# Nanobody design against a MazG catalytic core domain

The target is the NTP pyrophosphohydrolase MazG putative catalytic core domain-containing protein from Actinomycetes.

Target sequence: MPDPEADWLDEVERLAAGAIARFPRHNEIFHLVSRLAEETGEVAQQVNHLEGMGLKRDRHGEPDVGDLTKEVLDVVRCAVTIAMHYGCVDDLRELTSQKLASYRREGWVN

Starting nanobody, numbered sequentially along the chain: QVQLQESGGGLVQAGGSLRLSCAASGRIFSLLYAGWYRQAPGKEREFVATIFSEELIVYADSVKGRFTISRDNAKNTVYLQMNSLKPEDTAVYYCAARLLIKSPRNENTFLSELYWGQGTQVTVSS

Computed backbone of the complex, before any changes:
């Protein structure tokens, strides 16, 4: 069984909470939407790098999935922060559970 | 008219306790999260504590174990219990809350806004 402390959405919410608490004026809703767009672009940049499109000219190392992972986490954190600004993180958790149950009934997942 | 009002500040000796309150009033649909910030003379405002839920509270390292933030959703009020106060805790304490309110332009829509109180003085003497 997974560790009871391994609720990943709770951990993402905690990361977002830390930033909101320390930088409340930098987390206005339209700024968050702009940041989400920026982070999505950085994910696209990392995917292009990994796929060899616009590959580094003289990088000392190869493309790193860890860099993609960091940008994906930033996208998720931004999305969760927006949900926190409308009080719907619990709804997000419930909606996820409902969709999983539906997919299981349809045989798309186990 | 939405407002945040702090209360409970004052003068206390080192080692003492104070409880600050921050009441949100006006046409509020929901208090989403709230926190306390403080500013000492000649210093920048610093984070103290923020409560999102009973299970998600963030504290500054300097106050962990001494301060407890809590909220009463029925009263739209946030509290800061400050124990084991030190002279370095002397500051003006500001409440900040993100409130969900009905849009003045369209009663069927909501705005999510961050509001600040005017501050309450806490003075801790040696």
């Amino acid at each position: 069984m997974p560790d009871p402390e391994a609720d990943w959405l709770d951990e993402v919410e905690r990361l977002a909470a830390g930033a909101i608490a320390r930088f409340p004026r930098h987390n206005e809703i339209f700024h968050l939407v702009s940041r989400l767009a920026e982070e999505t672009g950085e994910v696209a940049q990392q995917v292009n790098h990994l796929e060899g499109m616009g590959l580094k000219r003289d990088r000392h190392g190869e493309p790193d999935v860890g860099d993609l992972t960091k940008e994906v986490l930033d996208v998720v954190r931004c999305a969760v922060t927006i949900a926190m600004h409308y009080g719907c993180v619990d709804d997000l958790r419930e909606l996820t559970s409902q969709k999983l149950a539906s997919y299981r009934r349809e045989g798309w997942v186990n | 008219q939405v407002q945040l009002q702090e209360s409970g500040g004052g003068l206390v000796q080192a080692g003492g306790s104070l409880r600050l309150s921050c009441a949100a009033s006006g046409r509020i649909f929901s208090l989403l999260y709230a926190g306390w910030y403080r500013q000492a003379p000649g210093k920048e405002r610093e984070f103290v504590a923020t409560i999102f839920s009973e299970e998600l509270i963030v504290y500054a390292d300097s106050v962990k174990g001494r301060f407890t933030i809590s909220r009463d959703n029925a009263k739209n009020t946030v509290y800061l219990q400050m124990n084991s106060l030190k002279p370095e805790d002397t500051a003006v304490y500001y409440c900040a809350a993100r409130l969900l309110i009905k849009s003045p332009r369209n009663e069927n829509t909501f705005l999510s806004e961050l509001y600040w109180g005017q501050g309450t003085q806490v003075t801790v003497s040696s």

All structures and binding effects described here are computed predictions rather than measurements.

## CDR1, CDR2 and the target helices

Step 1 makes two swaps in the nanobody, L32P/E54T. Leu32 in CDR1 rests against target His85 and Tyr86, while Glu54 in CDR2 has no consistent partner. Predicted binding is improved, and this becomes the working design. Pro32 keeps the leucine's contacts and adds target Gly87. Thr54 hydrogen-bonds to target Glu13 and touches Val89, although binder Glu55 loses its backbone hydrogen bond to target Arg14. Proline may steady the loop, and removing an acid near target Glu13 may ease repulsion; either could explain the gain.

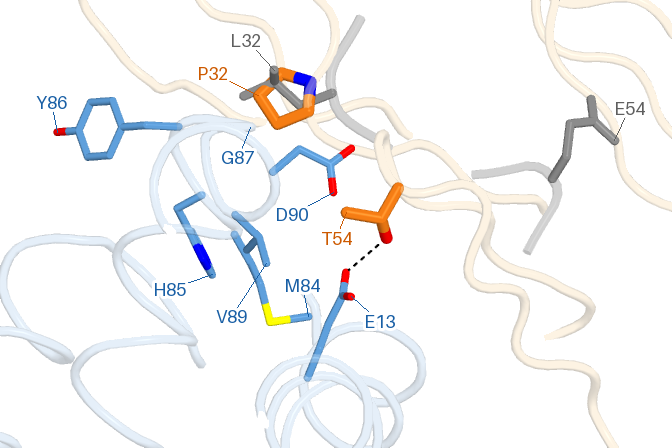
L32P/E54T near target Glu13, His85, Tyr86, Gly87 and Val89, with old side chains gray, new ones orange and target residues blue. These views use one predicted model apiece and draw its polar contacts as dashes; the text follows the consensus of the predictions, so the two can differ.

Step 2 tries Y33K/L56V. Binder Tyr33 touches target Ile20 and hydrogen-bonds to His85, and binder Leu56 lies across target Glu13, Arg14 and Ala17. The pair is expected to reduce affinity sharply. No reliable bound arrangement emerges, so the cause can only be inferred: lysine puts a charge beside a hydrophobic residue, and valine has less reach along the helix.

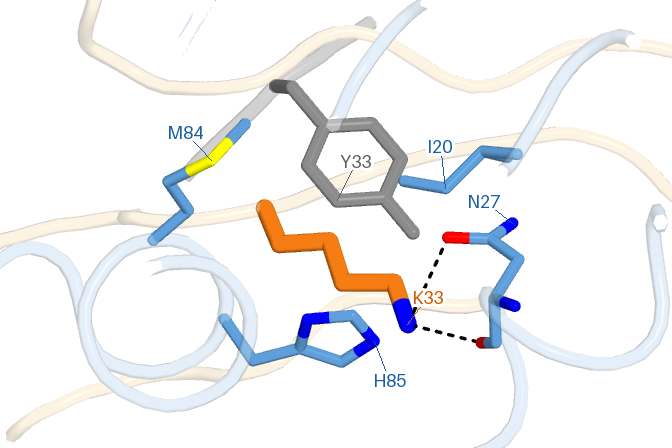
Y33K with target Ile20, Asn27, Met84 and His85.

Step 3 stays within CDR2, with F52H/T54Y/V58L. Phe52 covers target Ala17, Ile20 and Met84, Thr54 meets target Glu13 and Val89, and Val58 sits over target Ala17 and Ala21. The variant is a poorer predicted binder. Tyr54 gains hydrogen bonds to target Val89 and Asp90, but His52 and Leu58 each retain only target Ala17. The lost hydrophobic contact probably outweighs the new polar bonds.

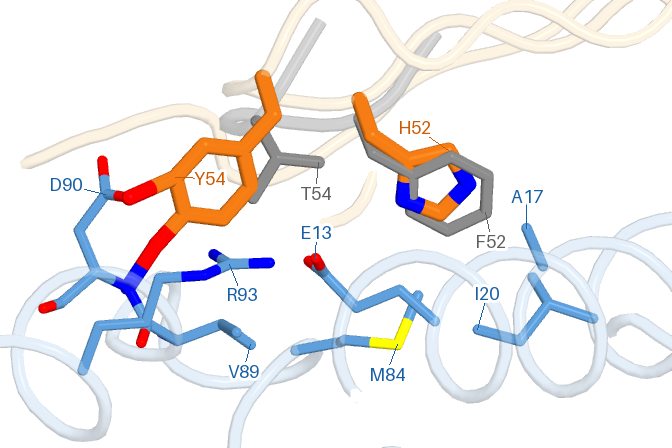
T54Y and F52H with target Glu13, Ala17, Ile20, Met84, Val89 and Asp90.

Step 4 is P32L/S53D/I101T. Binder Pro32 contacts target His85 through Gly87, Ser53 grazes that glycine, and Ile101 in CDR3 has no stable contact. Predicted binding is reduced. Leu32 misses target Gly87, Asp53 still only brushes it, and binder Thr54 slips off target Val89. A looser CDR1 or an acid with no partner could be responsible.

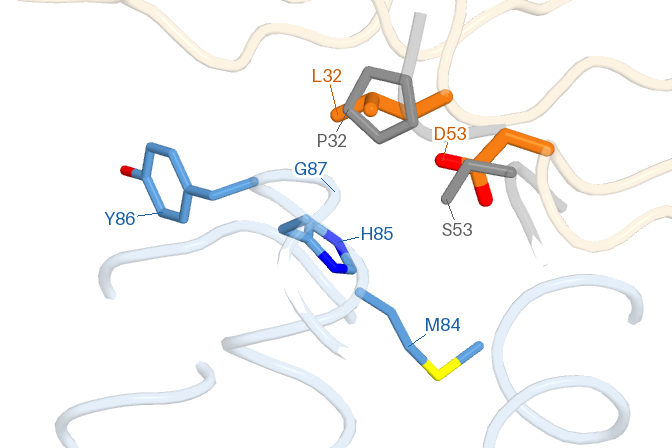
P32L and S53D beside target Met84 through Gly87.

## CDR3 and the rim around target Gly87

Step 5 combines V58Y/L100D/L114H. Binder Val58 covers target Ala17 and Ala21, while in CDR3 Leu100 leans on target Tyr86 and Leu114 on target Pro24. The set is predicted to weaken binding greatly, and the nanobody cannot be placed with confidence. Tyrosine may be too bulky over the alanines, and both leucines give way to more polar groups that probably suit those rings less well.

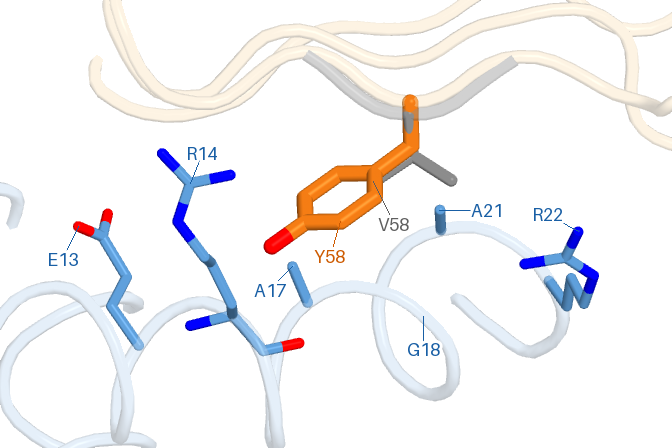
V58Y laid onto the working design's pose, near target Ala17, Gly18, Ala21 and Arg22.

Step 6, S30R/E55G/E113K, changes three binder residues that have no lasting contact with the target. It is expected to enhance affinity, and all three swaps join the working design. Arg30 forms a salt bridge with target Asp91 and hydrogen-bonds to the backbone of target Tyr86 and Gly87. Arginine suits such a spot, since the end of a helix exposes carbonyls and an acid lies nearby. Gly55 and Lys113 make no steady contacts, but their effect on charge or loop shape may also contribute.

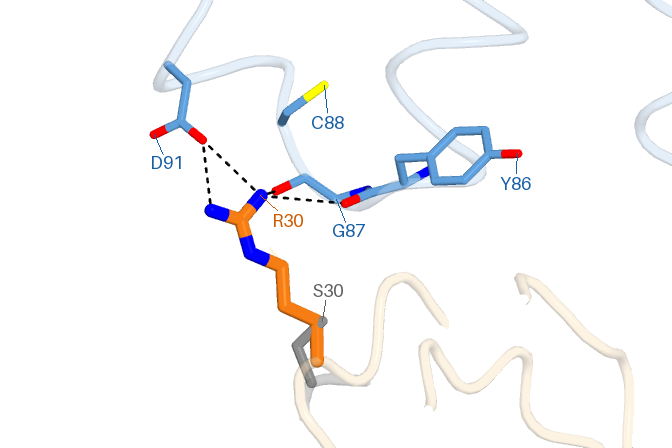
S30R with target Tyr86, Gly87, Cys88 and Asp91.

Step 7 tests F52H/S112W. Binder Phe52 sits on target Ala17, Ile20 and Met84, and binder Ser112 touches target Tyr86 while hydrogen-bonding to the His85 backbone. The result is a far poorer predicted binder, with no trustworthy model of the complex. Histidine may again serve the hydrophobic patch badly, and tryptophan may not fit where serine does.

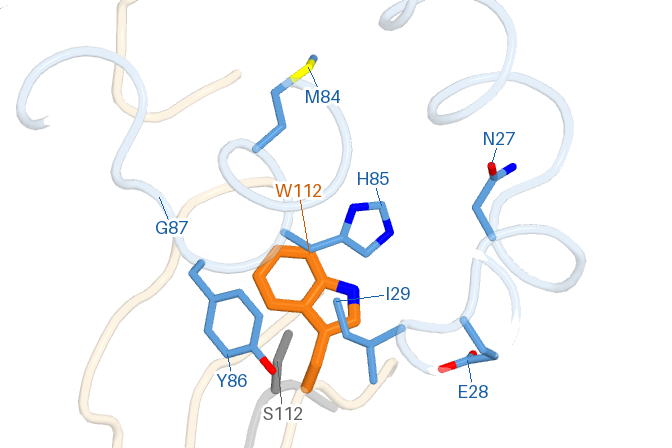
S112W laid onto the working design's pose, near target Asn27, Glu28, His85 and Tyr86.

Step 8 introduces S53N/S103P/F110I. Binder Ser53 only skims target Gly87, and Ser103 and Phe110 in CDR3 have no regular partners. Predicted binding is improved, so all three are carried forward. Asn53 settles against target Gly87 and hydrogen-bonds to its backbone, plausibly because the amide reaches farther than a hydroxyl. Binder Arg30 also closes onto that glycine. Binder Tyr33 trades target His85 for a hydrogen bond to Asn27, binder Arg98 gains one to the Asn27 backbone, and binder Ser112 gives up its bond to the His85 backbone. Pro103 and Ile110 make no steady contact, though they may help by reshaping CDR3.

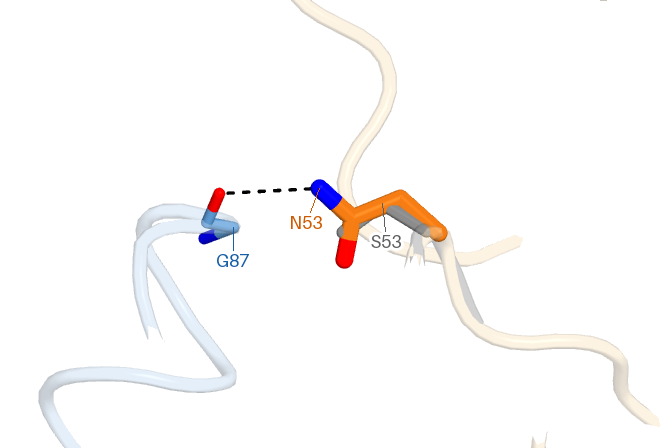
S53N beside target Gly87.

## Between target Glu13 and His85

Step 9 makes F52W/T54N/L56W in CDR2. Phe52 covers target Ala17, Ile20 and Met84, Thr54 bonds to target Glu13, and Leu56 spans target Glu13, Arg14 and Ala17. Predicted binding is greatly reduced, and no convincing complex is found. Two tryptophans may be too much bulk against one helix face, although the asparagine cannot be cleared of blame.

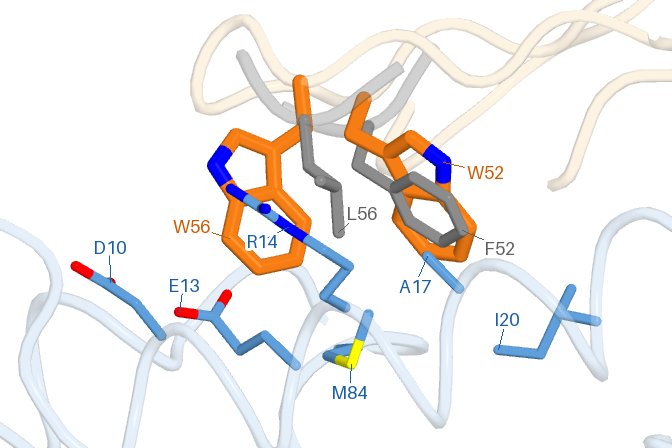
F52W and L56W with target Glu13, Arg14, Ala17, Ile20 and Met84.

Step 10 alters neighbors in CDR1 with L31I/P32T. Leu31 has no persistent target contact, and Pro32 lies along target His85 through Gly87. The pair is predicted to weaken binding severely. Thr32 keeps the proline's partners and Ile31 gains none, so the local contacts do not explain the drop. Elsewhere, binder Tyr33 and Arg98 lose their bonds to target Asn27, while Arg98 and Ser112 gain bonds to target His85, which suggests a shift in how the loops sit.

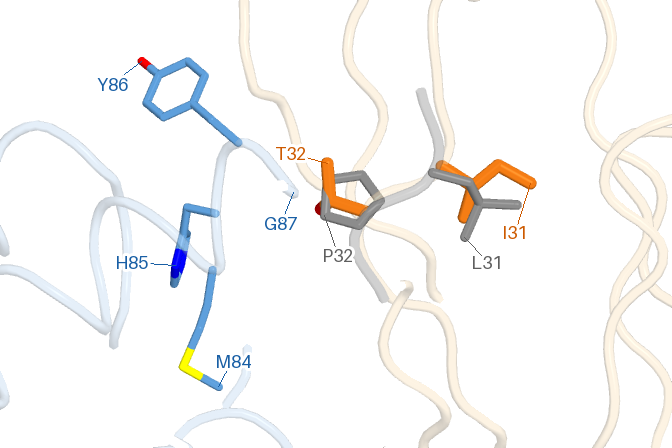
P32T and L31I beside target Met84 through Gly87.

Step 11 is P32V/N53S/T109G. Binder Pro32 and Asn53 both engage target Gly87, while Thr109 in CDR3 has no fixed partner. This is a poorer predicted binder. Val32 reaches only target His85 and Tyr86, and Ser53 lacks the backbone bond to the glycine. Binder Arg30 also loses its salt bridge to target Asp91 and its bond to Tyr86. The grip on this turn appears to loosen as a whole.

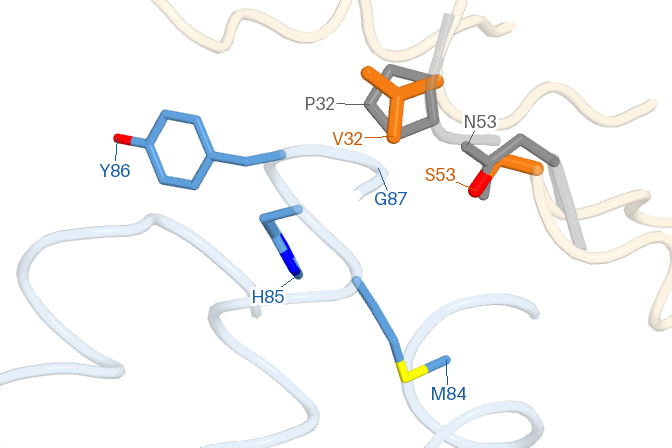
P32V and N53S with target Met84, His85, Tyr86 and Gly87.

Step 12 tries P32F/Y33M/T54S. Binder Pro32 sits on target His85 through Gly87, Tyr33 links target Ile20 and Asn27, and Thr54 meets target Glu13 and Val89. The swaps are expected to reduce affinity substantially. Phe32 lies instead against target Ile20, Met84 and His85, Met33 and Ser54 keep only glancing contacts, and binder Arg30 loses its bonds to the target backbone. The large ring may displace CDR1, while the slimmer side chains fill their sites less well.

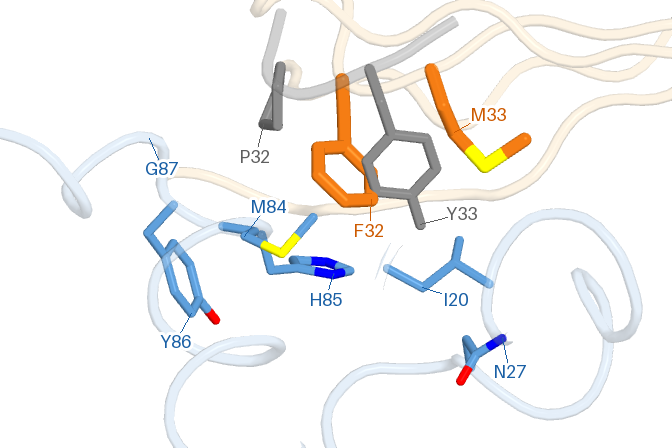
P32F and Y33M with target Ile20, Asn27 and Met84 through Gly87.

## The Asn27 loop and the hydrophobic patch

Step 13 brings in N53D/L56I/R98Q. Binder Asn53 bonds to target Gly87, and Leu56 covers target Glu13, Arg14 and Ala17. Binder Arg98 forms a salt bridge with target Glu28, bonds to the Asn27 backbone and touches His85. Predicted binding is much reduced. Asp53 hardly reaches the glycine, Ile56 loses the alanine, and Gln98 keeps only the histidine. Aspartate lacks asparagine's hydrogen-bond donor and glutamine lacks arginine's charge, so several losses probably add up.

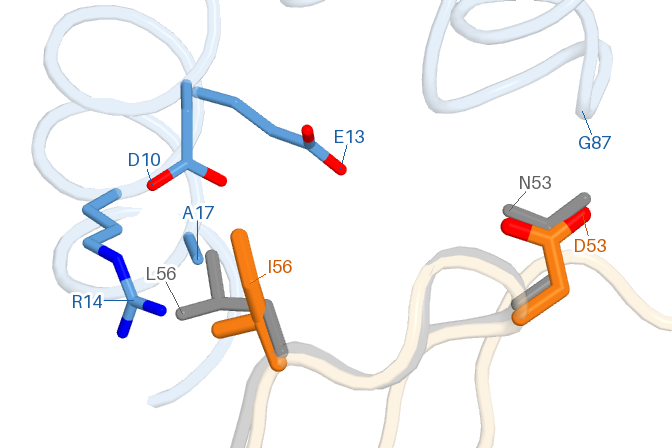
L56I and N53D with target Glu13, Arg14, Ala17 and Gly87.

Step 14 is F52Y/Y59A. Binder Phe52 contacts target Ala17, Ile20 and Met84, whereas Tyr59 just brushes target Arg22. The variant is a much poorer predicted binder. Ala59 has no steady contact, both Tyr52 and binder Tyr33 miss target Ile20, and framework Tyr37 loses its bond to the target Ala21 backbone. The added hydroxyl may be hard to accommodate on a nonpolar patch, though removing Tyr59 could also unsettle CDR2.

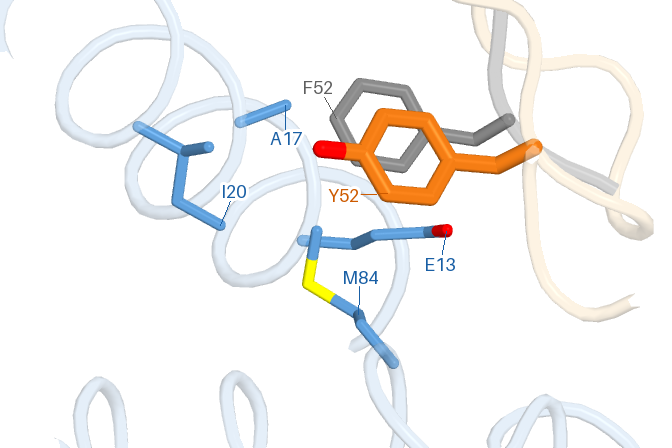
F52Y with target Glu13, Ala17, Ile20 and Met84.

Step 15 combines N53T/V58M/R98H. Binder Asn53 holds target Gly87, Val58 covers target Ala17 and Ala21, and Arg98 engages target Asn27, Glu28 and His85. Together they are predicted to weaken binding markedly. Thr53 loses the backbone bond, Met58 and binder Thr50 both come off target Ala21, and His98 keeps only target His85. Histidine, short and mostly neutral, seems no better able than glutamine to stand in for the arginine.

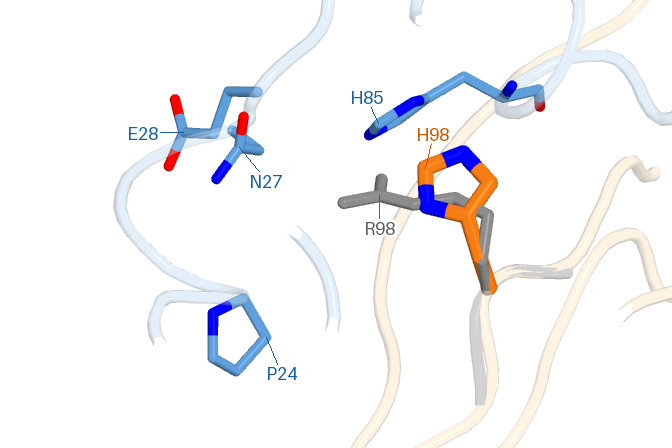
R98H with target Pro24, Asn27, Glu28 and His85.

Step 16 tests N53L/L114D. Binder Asn53 bonds to target Gly87, and Leu114 rests on target Pro24 and Arg25. The pair is expected to reduce affinity. Leu53 still touches the glycine, but its side chain cannot hydrogen-bond. Asp114 only grazes target Pro24 and Asn27 and forms no salt bridge with Arg25, while binder Arg98 loses its own with target Glu28. An extra acid near that glutamate may disturb the pairing.

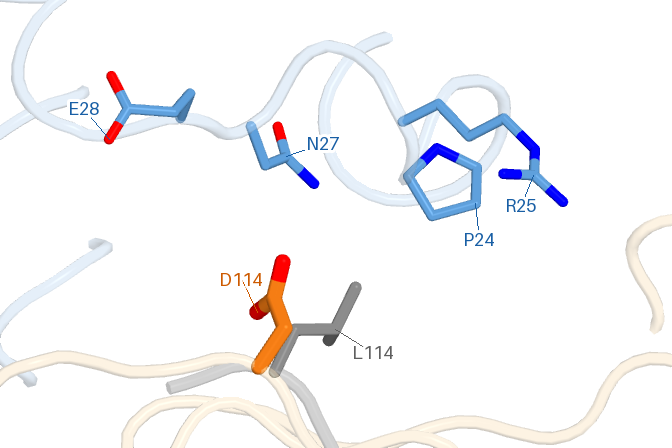
L114D with target Pro24, Arg25, Asn27 and Glu28.

## The helix face around target Ala17 and Ile20

Step 17 makes Y33R/T54M/S112M. All three binder hydroxyls have hydrogen-bond partners: Tyr33 with target Asn27, Thr54 with target Glu13, and Ser112 with target His85. Predicted binding is sharply reduced, leaving no dependable pose to inspect. Methionines are unlikely to replace those bonds, and Arg33, like lysine earlier, would bring a charge close to target Ile20.

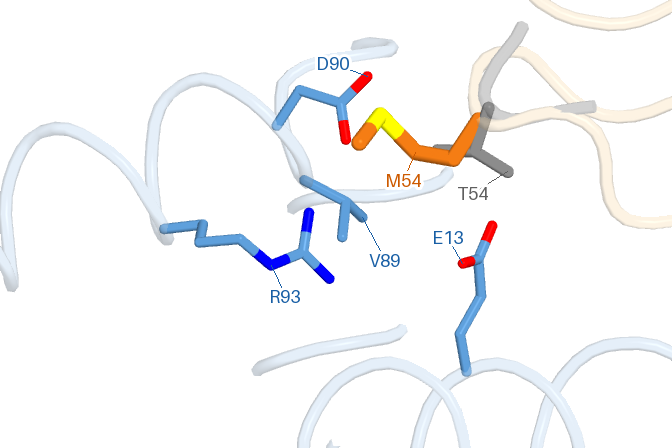
T54M laid onto the working design's pose, near target Glu13, Val89, Asp90 and Arg93.

Step 18 applies L56G/V58T to CDR2, where Leu56 contacts target Glu13, Arg14 and Ala17, and Val58 contacts target Ala17 and Ala21. This is a far poorer predicted binder, and its position on the target is uncertain. Glycine removes a side chain and threonine makes the other more polar, which probably strips hydrophobic cover from the alanines.

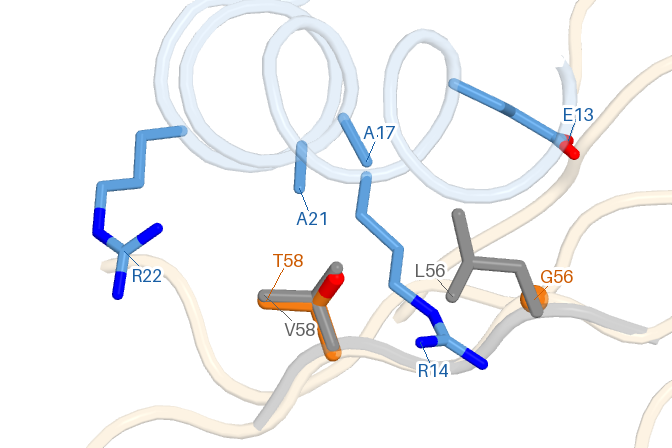
V58T and L56G laid onto the working design's pose, near target Glu13, Arg14, Ala17 and Ala21.

Step 19 is F52Y/S112N. Binder Phe52 occupies the patch of target Ala17, Ile20 and Met84, and Ser112 bonds to target His85. The swaps are expected to reduce affinity greatly. Asn112 touches target Tyr86 instead. As in step 14, binder Tyr52 and Tyr33 miss target Ile20, and Tyr37 loses its bond to target Ala21. The same pattern with a different companion swap points toward the Tyr52 hydroxyl, although F52Y is never tested alone.

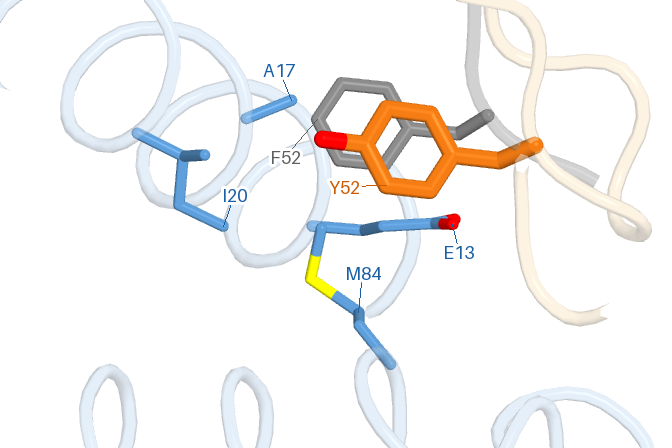
F52Y beside target Glu13, Ala17, Ile20 and Met84.

## The whole interface

The best design is the working design from step 8, carrying S30R/L32P/S53N/E54T/E55G/S103P/F110I/E113K. It is a far better predicted binder than the starting nanobody, and its interface is modelled with confidence.

Final sequence: QVQLQESGGGLVQAGGSLRLSCAASGRIFRLPYAGWYRQAPGKEREFVATIFNTGLIVYADSVKGRFTISRDNAKNTVYLQMNSLKPEDTAVYYCAARLLIKPPRNENTILSKLYWGQGTQVTVSS

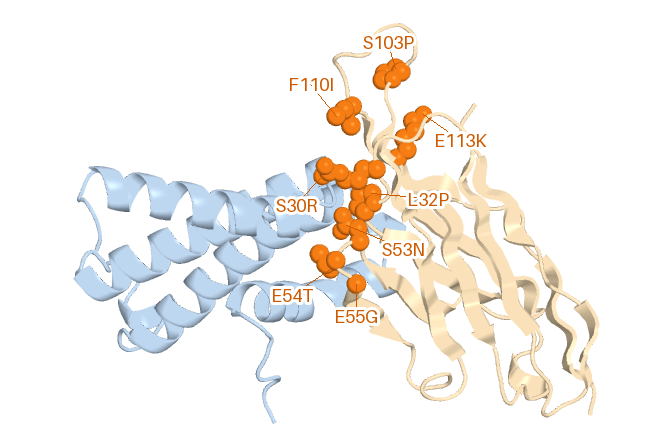
The final complex, with the target pale blue, the binder pale orange and side chains that differ from the start as orange spheres.

The predictions favor keeping the nanobody's hydrophobic center intact: Phe52 on target Ala17, Ile20 and Met84, Leu56 and Val58 along the Ala17 helix, and Tyr33 between target Ile20 and Asn27. Binder Tyr37, Phe47 and Thr50 cover target Ala21, while the leucines at binder positions 100 and 114 meet target Tyr86 and Pro24.

Around that center, they favor polar side chains with the reach to meet a specific partner. These are binder Arg30 for target Asp91 and the nearby backbone, Asn53 for target Gly87, Thr54 for target Glu13, Arg98 for target Asn27 and Glu28, and a small Ser112 for target His85. Proline is preferred at binder position 32, against the turn at target Gly87.

They disfavor a more polar or larger ring at binder position 52, changes of size or polarity at 56 and 58, a positive charge at 33, acids at 53, 100 or 114, and the loss of Pro32 or Arg98. Because every step changes several residues, these preferences are inferred from combinations. Each predicted gain comes with new contacts at the rim and leaves the central side chains as they are.